Engineer: How does a small helical binder hold a surface where charged glutamates lie among proline, leucine and aromatic rings? It has to cover the nonpolar parts without leaving the charges stranded. Our target is phosphoglycerate mutase from land plants, and the binder has 63 residues.

Target sequence: MELKNQYWVLRHGRSKPNERGLIVSHLSNGVLEEHALSSEGVKQAQEAGYQLIKELAIINFPLEKVRIYCSPFSRTVDTAKAVAEVLKINPSQIQYSEHLRERYFGPDLELKSHEHYPEIWALDEYDSLVGPAGGESVADVAARLAKIIEQIETDCQGFAVVVVSHGDPLQIFQTIIKAAVSGVANYLRDGANYDHLVLSKHRTYALQTGELRRIP

Starting binder: MKFYTEEELEAMSAEELLKLIMVFRKALPRAKREGNSGPVKAQLFLMYHIQHRKRYGNPEYDG

Structure prediction before any mutation:
């Protein structure tokens, strides 16, 4: 499959939940100001903006053809706004989608210690089609990411698209795009059949906080 | 049921350890009913962290 746009993924900068070692994965918590970006995270987001300007200049790509798609979580909103400011993009142009939200890890893990993440990823390795109790599987996240990718490809052609989201969603985003572009599987179509063996390796594409990465 | 030392778990392949994790997870409902889930949970916690280290080294694991 051939994408009509060039893509960058951006994991939000270091956040207050990161500093506190907390899982904040439900939308009702993620939108709260108390779970927003830290001061270090703001600096990381600004640096990602400058990195993007440099990368676009290298390929002679005009800044007016940059589009930002963002999760509605406070930490991703703060990150996207910092990038937009650096690029001199009006923040009203940022496109928000709940499809880009953090993977929901379920009520038992919400606001719990990040020390529970190895359990989640061991289970993903065993069966990426099953999620933690009351939460989303890797396949569930892949399905909603496919919807936002299709929307972007419908809305835009010939743009530089920056997708601002979270650790697990961006690992899965990279997984499904790489599979589609390489011809291994088309996970971007309606009714796609998600293969556990492909999805189980999503942690391979992990990003650090504030990391901007051109993909595939 | 046998409990494993950290050294024994480190010596396993990631594939072997994943199978063992699932054995302990299958045992957990009965251990909970019997009021004896603490040791099973402690073993699982250690195994999850070792598995993560075997697969990915020590990357940041917050969201």
């Amino acid at each position: 499959m051939e994408l009509k746009n060039q893509y960058w993924v951006l994991r939000h900068g270091r956040s207050k939940p990161n500093e506190r070692g907390l899982i904040v994965s439900h939308l009702s918590n993620g939108v709260l100001e108390e779970h927003a970006l830290s001061s270090e995270g703001v600096k990381q987001a600004q640096e990602a903006g400058y990195q993007l300007i440099k990368e676009l200049a290298i390929i002679n790509f005009p800044l007016e053809k940059v589009r930002i798609y963002c999760s509605p979580f406070s930490r991703t909103v703060d990150t996207a706004k910092a990038v937009a400011e650096v690029l001199k993009i009006n923040p009203s142009q940022i496109q928000y989608s709940e499809h880009l939200r953090e993977r929901y890890f379920g009520p038992d893990l919400e606001l719990k210690s990040h020390e529970h993440y190895p359990e989640i990823w061991a289970l993903d390795e065993y069966d990426s089609l099953v999620g933690p109790a009351g939460g989303e599987s890797v396949a569930d996240v892949a399905a909603r990411l496919a919807k936002i990718i299709e929307q972007i490809e419908t809305d835009c052609q010939g743009f530089a698209v920056v997708v601002v989201s979270h650790g697990d969603p961006l690992q899965i985003f990279q997984t499904i795009i790489k599979a589609a572009v390489s011809g291994v599987a088309n996970y971007l179509r309606d009714g796609a059949n998600y293969d556990h063996l492909v999805l189980s390796k999503h942690r391979t594409y992990a990003l650090q906080t504030g990391e901007l990465r051109r993909i595939p | 049921m046998k409990f494993y030392t950290e050294e024994e778990l480190e010596a396993m392949s990631a594939e072997e350890l994943l199978k063992l994790i699932m054995v302990f997870r299958k045992a957990l409902p009965r251990a909970k009913r019997e009021g004896n889930s603490g040791p099973v949970k402690a073993q699982l916690f250690l195994m999850y962290h070792i598995q993560h280290r075997k697969r990915y080294g020590n990357p940041e694991y917050d969201g």

Analyst: All structures and outcomes here are computed, and no experiment backs the predicted interface quality. Much of the site is a helical stretch of the target from His114 to Tyr126. The binder's second helix puts Leu18 and Met22 against target Tyr126, and Arg25 in a salt bridge with target Glu119. On its third helix, Tyr48 covers target Pro118, Glu119 and Ala122, while Arg55 pairs with target Glu125. Its tail reaches target Arg11 and Tyr117.

Engineer: Each trial makes replacements in the reference, the best binder so far, which begins as the starting sequence. What comes of Gln51 to His, Tyr56 to Glu and Pro59 to Tyr?

Analyst: The variant ranks lower and is set aside. His51 keeps the hydrogen bond to target Glu125 and adds contact with Ala122. Glu56 trades packing on target Arg203 for a salt bridge, while Tyr59 only grazes the surface. The binder's tail loses its links to target Arg14, Asn18 and His12, which may outweigh the new charge pair.

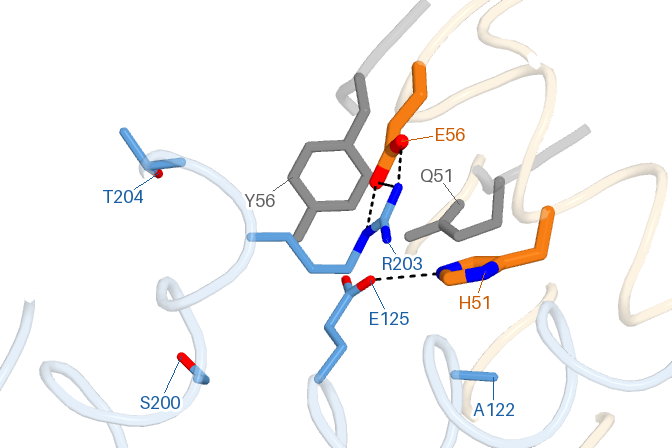
Gln51 to His and Tyr56 to Glu near target Ala122, Glu125 and Arg203, with old side chains gray, new ones orange and target residues blue. These views use one predicted model apiece and draw its polar contacts as dashes; the text counts only contacts that most of the models share.

Engineer: What about Pro59 to Tyr with Gly63 to Asn?

Analyst: This pair is superior by the score and becomes the reference. Tyr59 now lies against target Ala206 and Gln208 and hydrogen bonds to the backbone there. Glycine offers only backbone bonds, whereas Asn63 also packs on target Glu102 and Tyr117 and hydrogen bonds with Gly167 and Asp168. Both plausibly anchor the tail, though their shares cannot be separated.

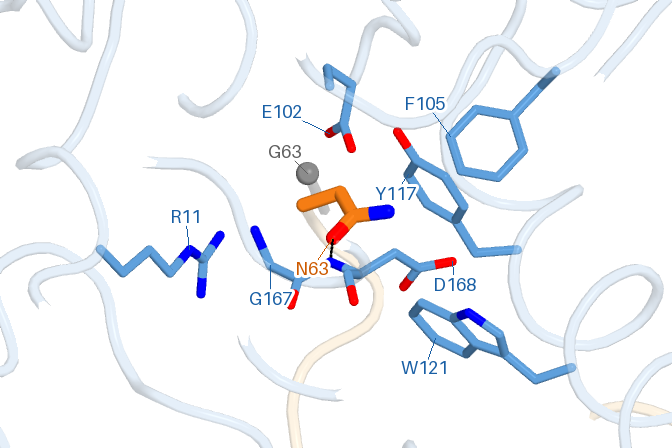
Gly63 to Asn among target Glu102, Tyr117, Gly167 and Asp168.

Engineer: How do Arg55 to Lys and Asn63 to His fare?

Analyst: They rank far lower, with no reliable binding arrangement predicted, so the reference stays. Lysine keeps the charge but lacks the broad guanidinium group that arginine presents to target Glu125. Histidine is bulkier than the amide beside target Gly167 and Asp168. Either could be responsible.

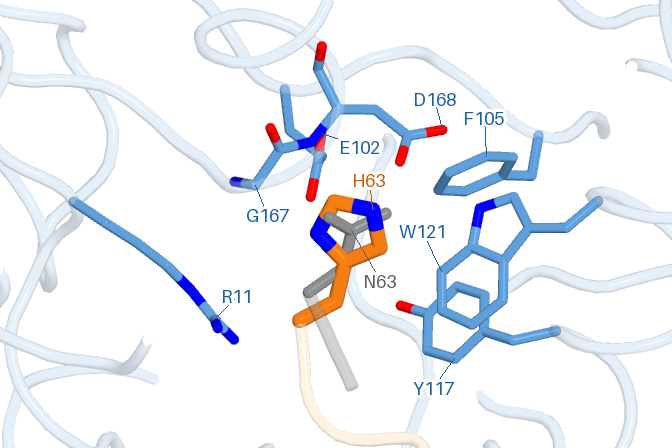
Asn63 to His near target Tyr117, Gly167 and Asp168.

Engineer: And Asp62 to Pro alone?

Analyst: That is inferior by the score and is not kept. The salt bridge to target Arg11 gives way to a backbone hydrogen bond. Binder Asn63 gains a bond to target Tyr117 but loses its backbone pairing and packing with Gly167. Proline's rigid ring may bend the tail away from a shape that suits the asparagine.

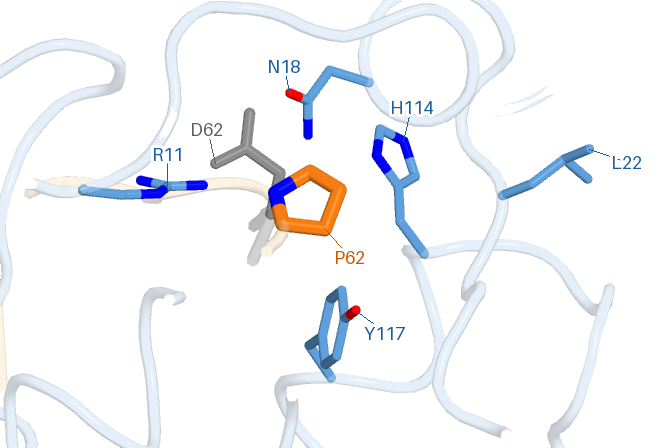
Asp62 to Pro beside target Arg11, Asn18 and Tyr117.

Engineer: Take Arg25 to Leu, Asp62 to Tyr and Asn63 to Ala.

Analyst: The ranking falls far lower, and the binder has no dependable placement. These replacements remove the charges that pair with target Glu119 and Arg11, along with the amide that bonds to Asp168. Losing those polar anchors together is a likely cause, and we keep the reference.

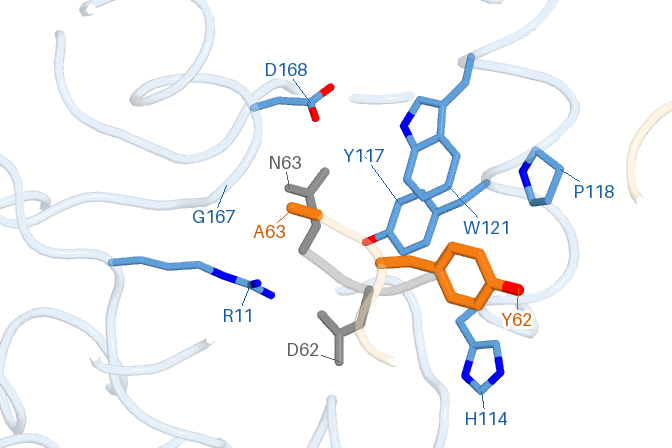
Asn63 to Ala and Asp62 to Tyr near target Arg11, Tyr117 and Asp168.

Engineer: What do Gln51 to Arg and Glu60 to Phe do?

Analyst: They leave the ranking about level, so neither carries forward. Arg51 turns the hydrogen bond with target Glu125 into a salt bridge and touches Ala122. Phe60 finds no steady partner, and the glutamate had little contact either. Binder His52 loses its bond to target Arg203 and binder Asn63 loosens, so gains and losses may cancel.

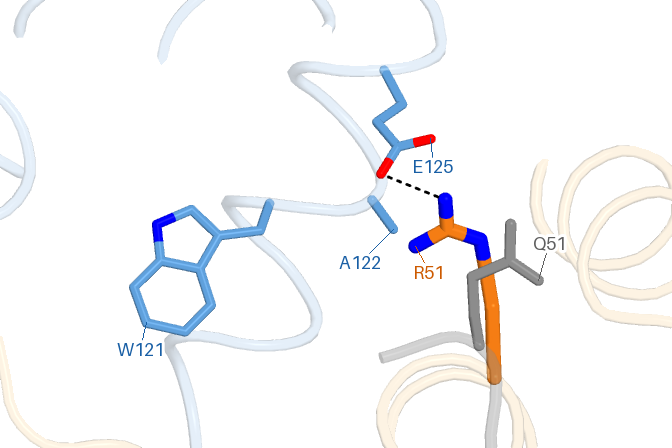
Gln51 to Arg beside target Trp121, Ala122 and Glu125.

Engineer: Suppose the only replacement is Tyr48 to Lys.

Analyst: It is far inferior by the score and is discarded, with no trustworthy pose predicted. Tyrosine spreads its ring over target Pro118, Glu119 and Ala122. Lysine could in principle pair with the glutamate, but a thin, charged chain probably cannot replace that broad cover.

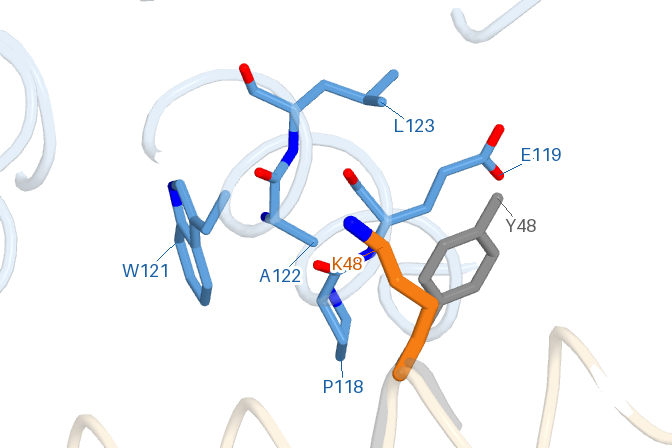
Tyr48 to Lys near target Pro118, Glu119 and Ala122, with the variant laid onto the earlier design's pose.

Engineer: Consider Gln51 to Trp, Asp62 to Pro and Asn63 to Gln.

Analyst: This combination ranks higher, and all of it enters the new reference. Trp51 gives up the hydrogen bond to target Glu125 and packs across Trp121, Ala122 and Glu125, while binder Tyr56 takes up a bond to that glutamate. Pro62 only brushes target Asn18, and Gln63 has no steady contact. The indole's broad packing plausibly outweighs the lost tail anchors, but no variant isolates it.

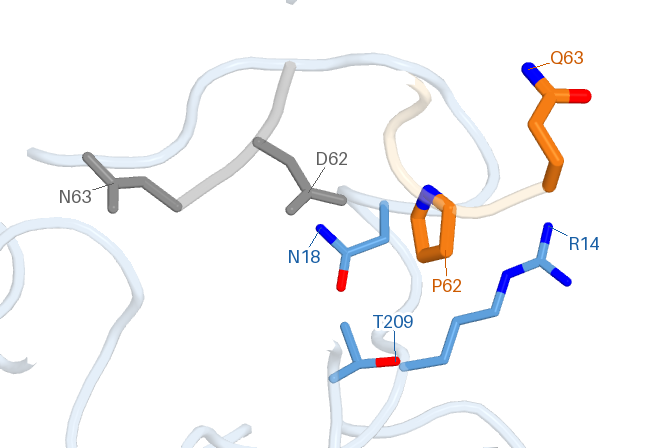
Asn63 to Gln and Asp62 to Pro near target Arg14, Asn18 and Thr209, with the old binder laid onto the new pose.

Engineer: Where do Met22 to Lys, Tyr61 to Asn and Pro62 to Arg land?

Analyst: Far lower in the ranking, without a credible pose, so the reference stands. Lys22 puts a charge where methionine meets target Leu123 and Tyr126. Asn61 removes the ring lying on target His114 and Tyr117, and Arg62 adds positive charge in the neighborhood of target Arg11. Any of these could contribute.

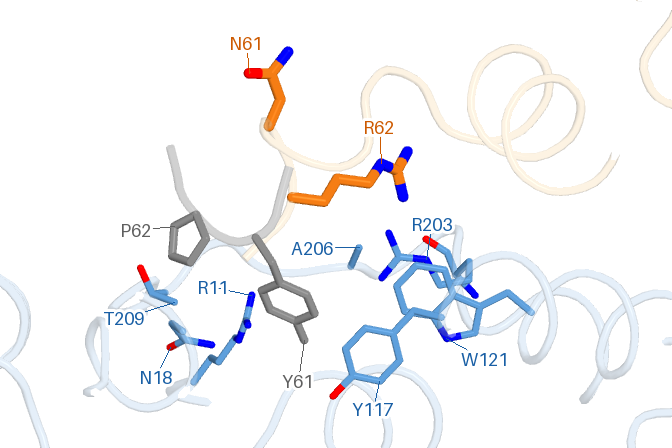
Tyr61 to Asn and Pro62 to Arg near target Arg11, Tyr117 and Trp121, with the variant laid onto the earlier design's pose.

Engineer: What happens with Phe45 to Met?

Analyst: The score is essentially unchanged, and phenylalanine stays. Methionine preserves the packing on target Glu115 and also reaches His116, while the tail picks up some contact. This position appears to accept a flexible nonpolar chain about as well as a ring.

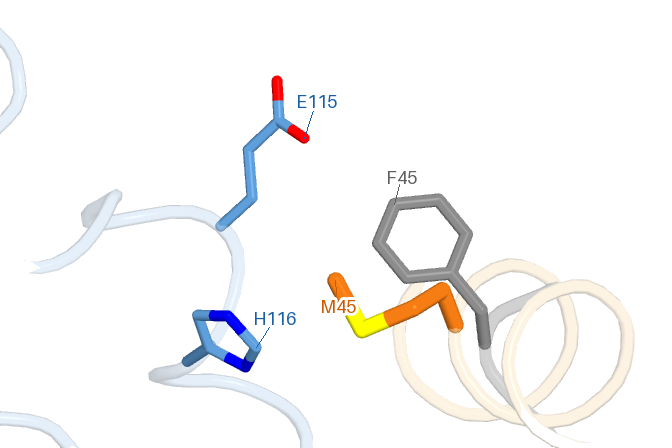
Phe45 to Met beside target Glu115 and His116.

Engineer: How about Leu18 to Ser, Met22 to Phe and Arg25 to Tyr?

Analyst: That set proves far inferior by the score and is dropped, as the prediction cannot place it with confidence. Serine offers little to replace leucine's packing on target Ala122 and Glu125. Phenylalanine brings a rigid ring to target Leu123 and Tyr126, and tyrosine cannot form the salt bridge with target Glu119. The second helix's whole contact face changes, so the blame cannot be divided.

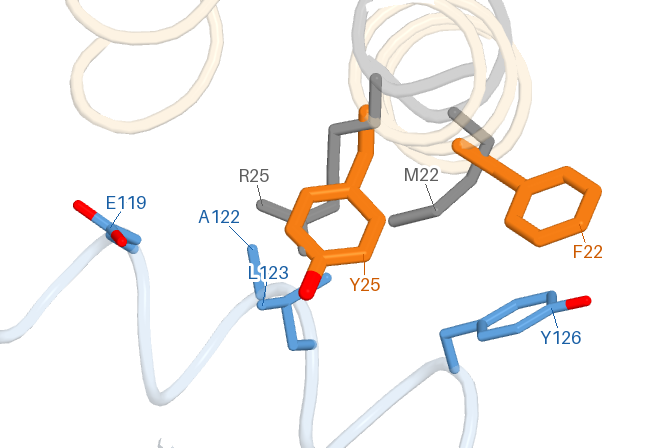
Arg25 to Tyr and Met22 to Phe near target Glu119, Leu123 and Tyr126.

Engineer: What follows from His52 to Gln, Tyr59 to Pro and Pro62 to Asp?

Analyst: A lower rank, and the reference is retained. Gln52 packs on target Pro118 and Trp121 but lacks histidine's bond to Arg203. Tyr59 lies on target Pro118 and Trp121 in this reference, and proline keeps only the latter. Asp62 gains a salt bridge to target Arg14 and a backbone bond to Arg11, which apparently do not compensate.

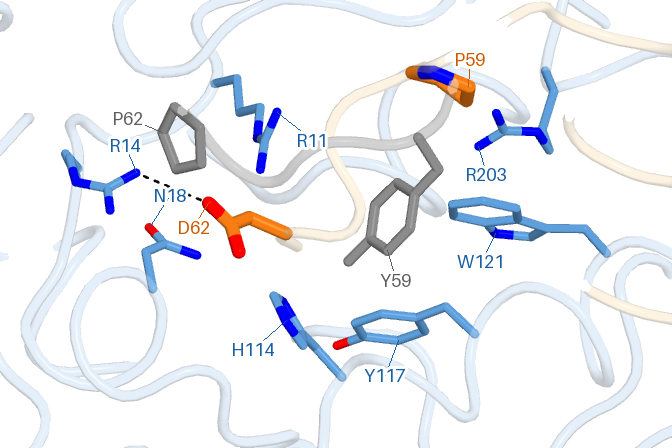
Pro62 to Asp and Tyr59 to Pro near target Arg11, Arg14 and Trp121, with the old binder laid onto the new pose.

Engineer: And Met22 to Leu with Tyr61 to Trp?

Analyst: The pair comes out inferior by the score and goes no further. Leu22 keeps target Tyr126 but misses Leu123. Trp61 stays on target His114 while shifting from Tyr117 to Pro118, and binder Tyr56 stops packing on target Glu125. The larger ring seems to move contact more than add it, though either replacement could explain the decline.

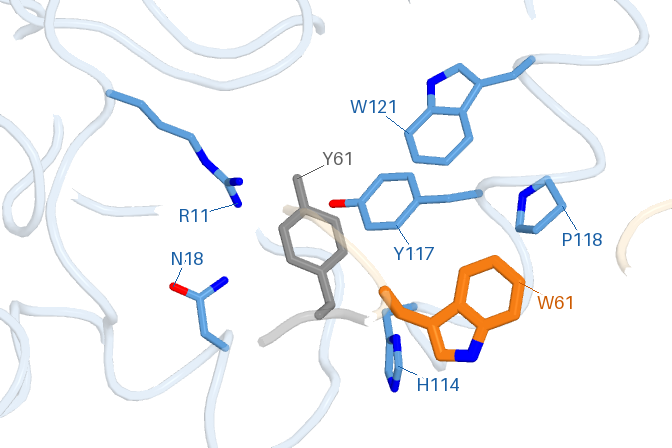
Tyr61 to Trp among target His114, Tyr117 and Pro118.

Engineer: What is the result of Met22 to Ile, Tyr56 to Met and Tyr59 to Leu?

Analyst: It ranks far lower, leaving the reference in place. Ile22 also misses target Leu123. Tyr56 bonds to target Glu125 and packs on Arg203 and Thr204, whereas methionine only skims the surface. Leu59 loses the ring's hold on target Pro118 and Trp121. Nonpolar character alone seems insufficient here, and the tyrosines' shape and reach probably matter.

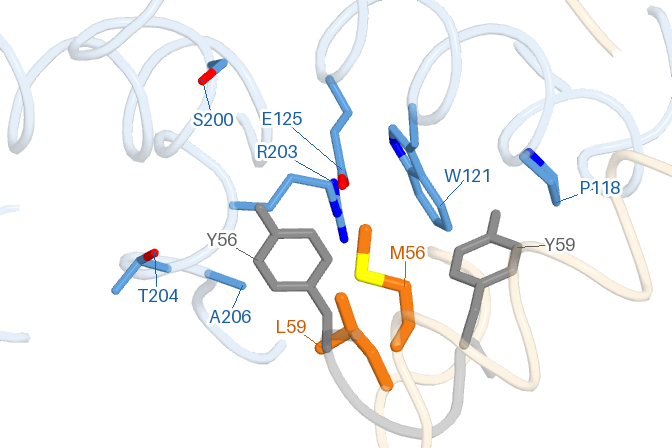
Tyr56 to Met and Tyr59 to Leu near target Pro118, Trp121, Glu125 and Arg203.

Engineer: What does His52 to Ala do on its own?

Analyst: Alanine is superior by the score and joins the reference. It gives up the hydrogen bond to target Arg203, yet keeps Trp121 and adds Pro118. Binder Tyr56 shifts from target Glu125 onto Trp121, binder Leu18 regains target Tyr126, and binder Pro62 meets target Tyr117. A small, helix-friendly residue may let its neighbors settle closer.

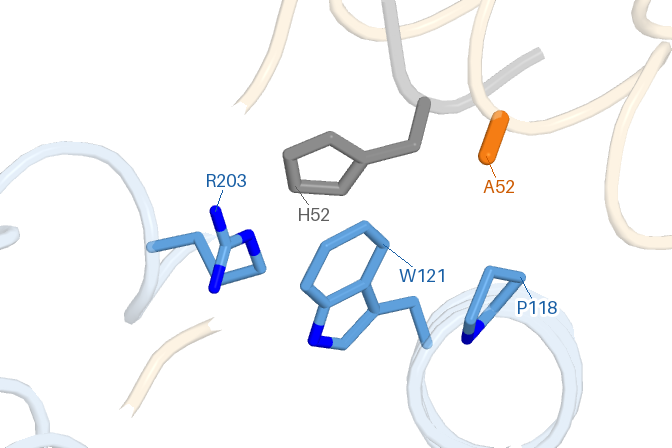
His52 to Ala beside target Pro118, Trp121 and Arg203.

Engineer: How do Arg25 to Lys, Tyr48 to Phe and Glu60 to Phe compare?

Analyst: They rank lower and are not adopted. Lys25 keeps the salt bridge to target Glu119 but loses the packing on Leu123. Phe48 touches the same target residues as tyrosine, and Phe60 gains contact with target Gln208. The lost packing or missing hydroxyl may matter, but the contacts do not settle it.

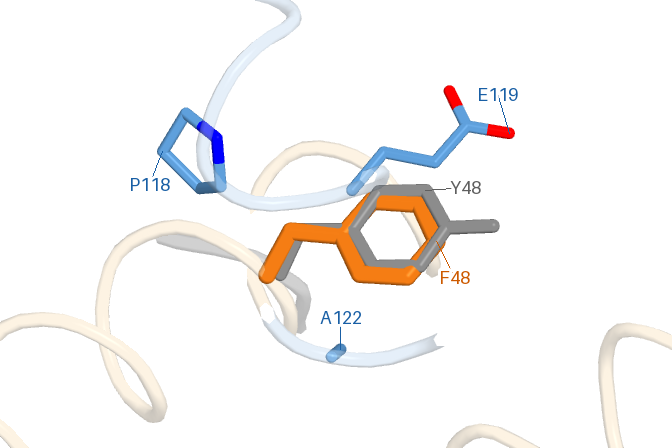
Tyr48 to Phe over target Pro118, Glu119 and Ala122.

Engineer: What about Arg25 to Glu with Tyr61 to Lys?

Analyst: By the score this is far inferior, so the reference holds. Glu25 puts a negative charge near target Glu119, probably turning attraction into repulsion, and no longer packs on Leu123. Lys61 forms a salt bridge with target Glu115 but gives up the ring's packing on Glu115 and Pro118. The new bridge does not rescue the combination.

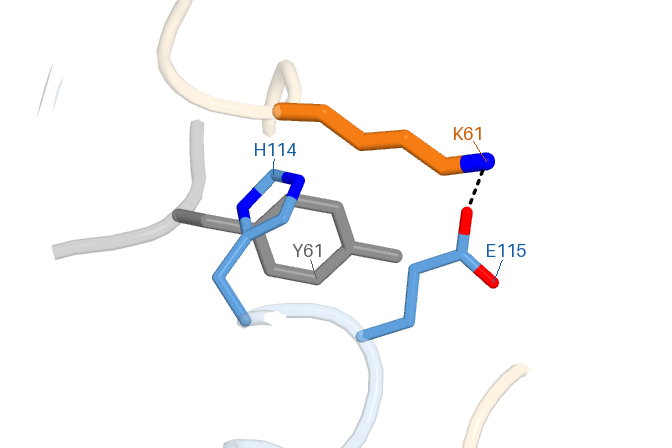
Tyr61 to Lys beside target His114 and Glu115, with the old binder laid onto the new pose.

Engineer: And Met22 to Leu by itself?

Analyst: Leucine ranks lower, so methionine remains. Both pack on target Tyr126, but with leucine present, binder Leu18 loses its own contact with that ring. Methionine's unbranched chain may share the space more easily. This suggests leucine also contributes to the decline when paired with Trp61.

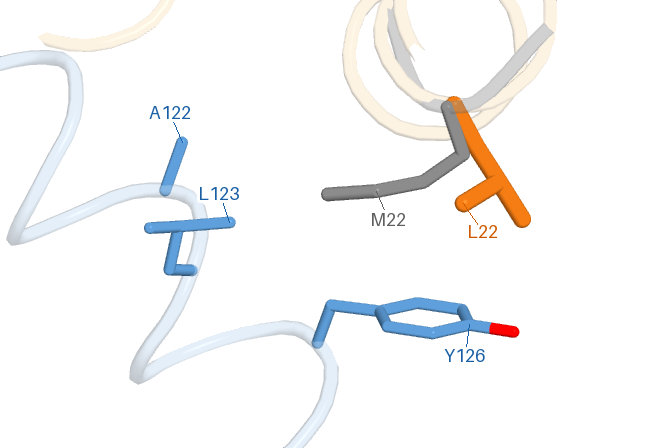
Met22 to Leu near target Ala122, Leu123 and Tyr126.

Engineer: Which design is best overall?

Analyst: The reference carrying Gln51 to Trp, His52 to Ala, Pro59 to Tyr, Asp62 to Pro and Asn in turn replaced by Gln at the original Gly63. It ranks far higher than the start, and its predicted interface is confident.

Final binder: MKFYTEEELEAMSAEELLKLIMVFRKALPRAKREGNSGPVKAQLFLMYHIWARKRYGNYEYPQ

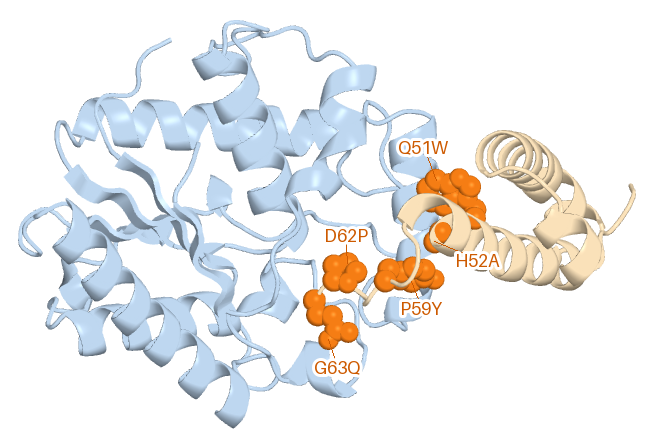
The whole final complex, with the target pale blue, the binder pale orange and side chains that differ from the start as orange spheres.

Engineer: So what does this target want from a binder?

Analyst: The predictions favor broad packing around target Pro118, Trp121 and Ala122. The binder supplies it with aromatic rings at 48, 51, 56 and 59 and a small alanine at 52, while Tyr61 extends the cover to target His114 and Glu115. The evidence for Tyr48 and Ala52 comes from single replacements, and that for the other rings from combinations.

They also favor binder Leu18 and Met22 against target Tyr126, and arginines at 25 and 55, which pair with target Glu119 and Glu125 while packing as well. Binder position 45 accepts phenylalanine or methionine. The tail depends on context: Pro62 ranks lower alone but belongs to the best design, where it rests on target Tyr117 and Trp121, and binder Gln63 bonds to target Arg11 and Asn18.

The predictions argue against lysine at binder position 48 and leucine at 22. Less directly, they discourage an acid facing target Glu119, stripping out the tyrosine rings, and giving up packing for an extra salt bridge.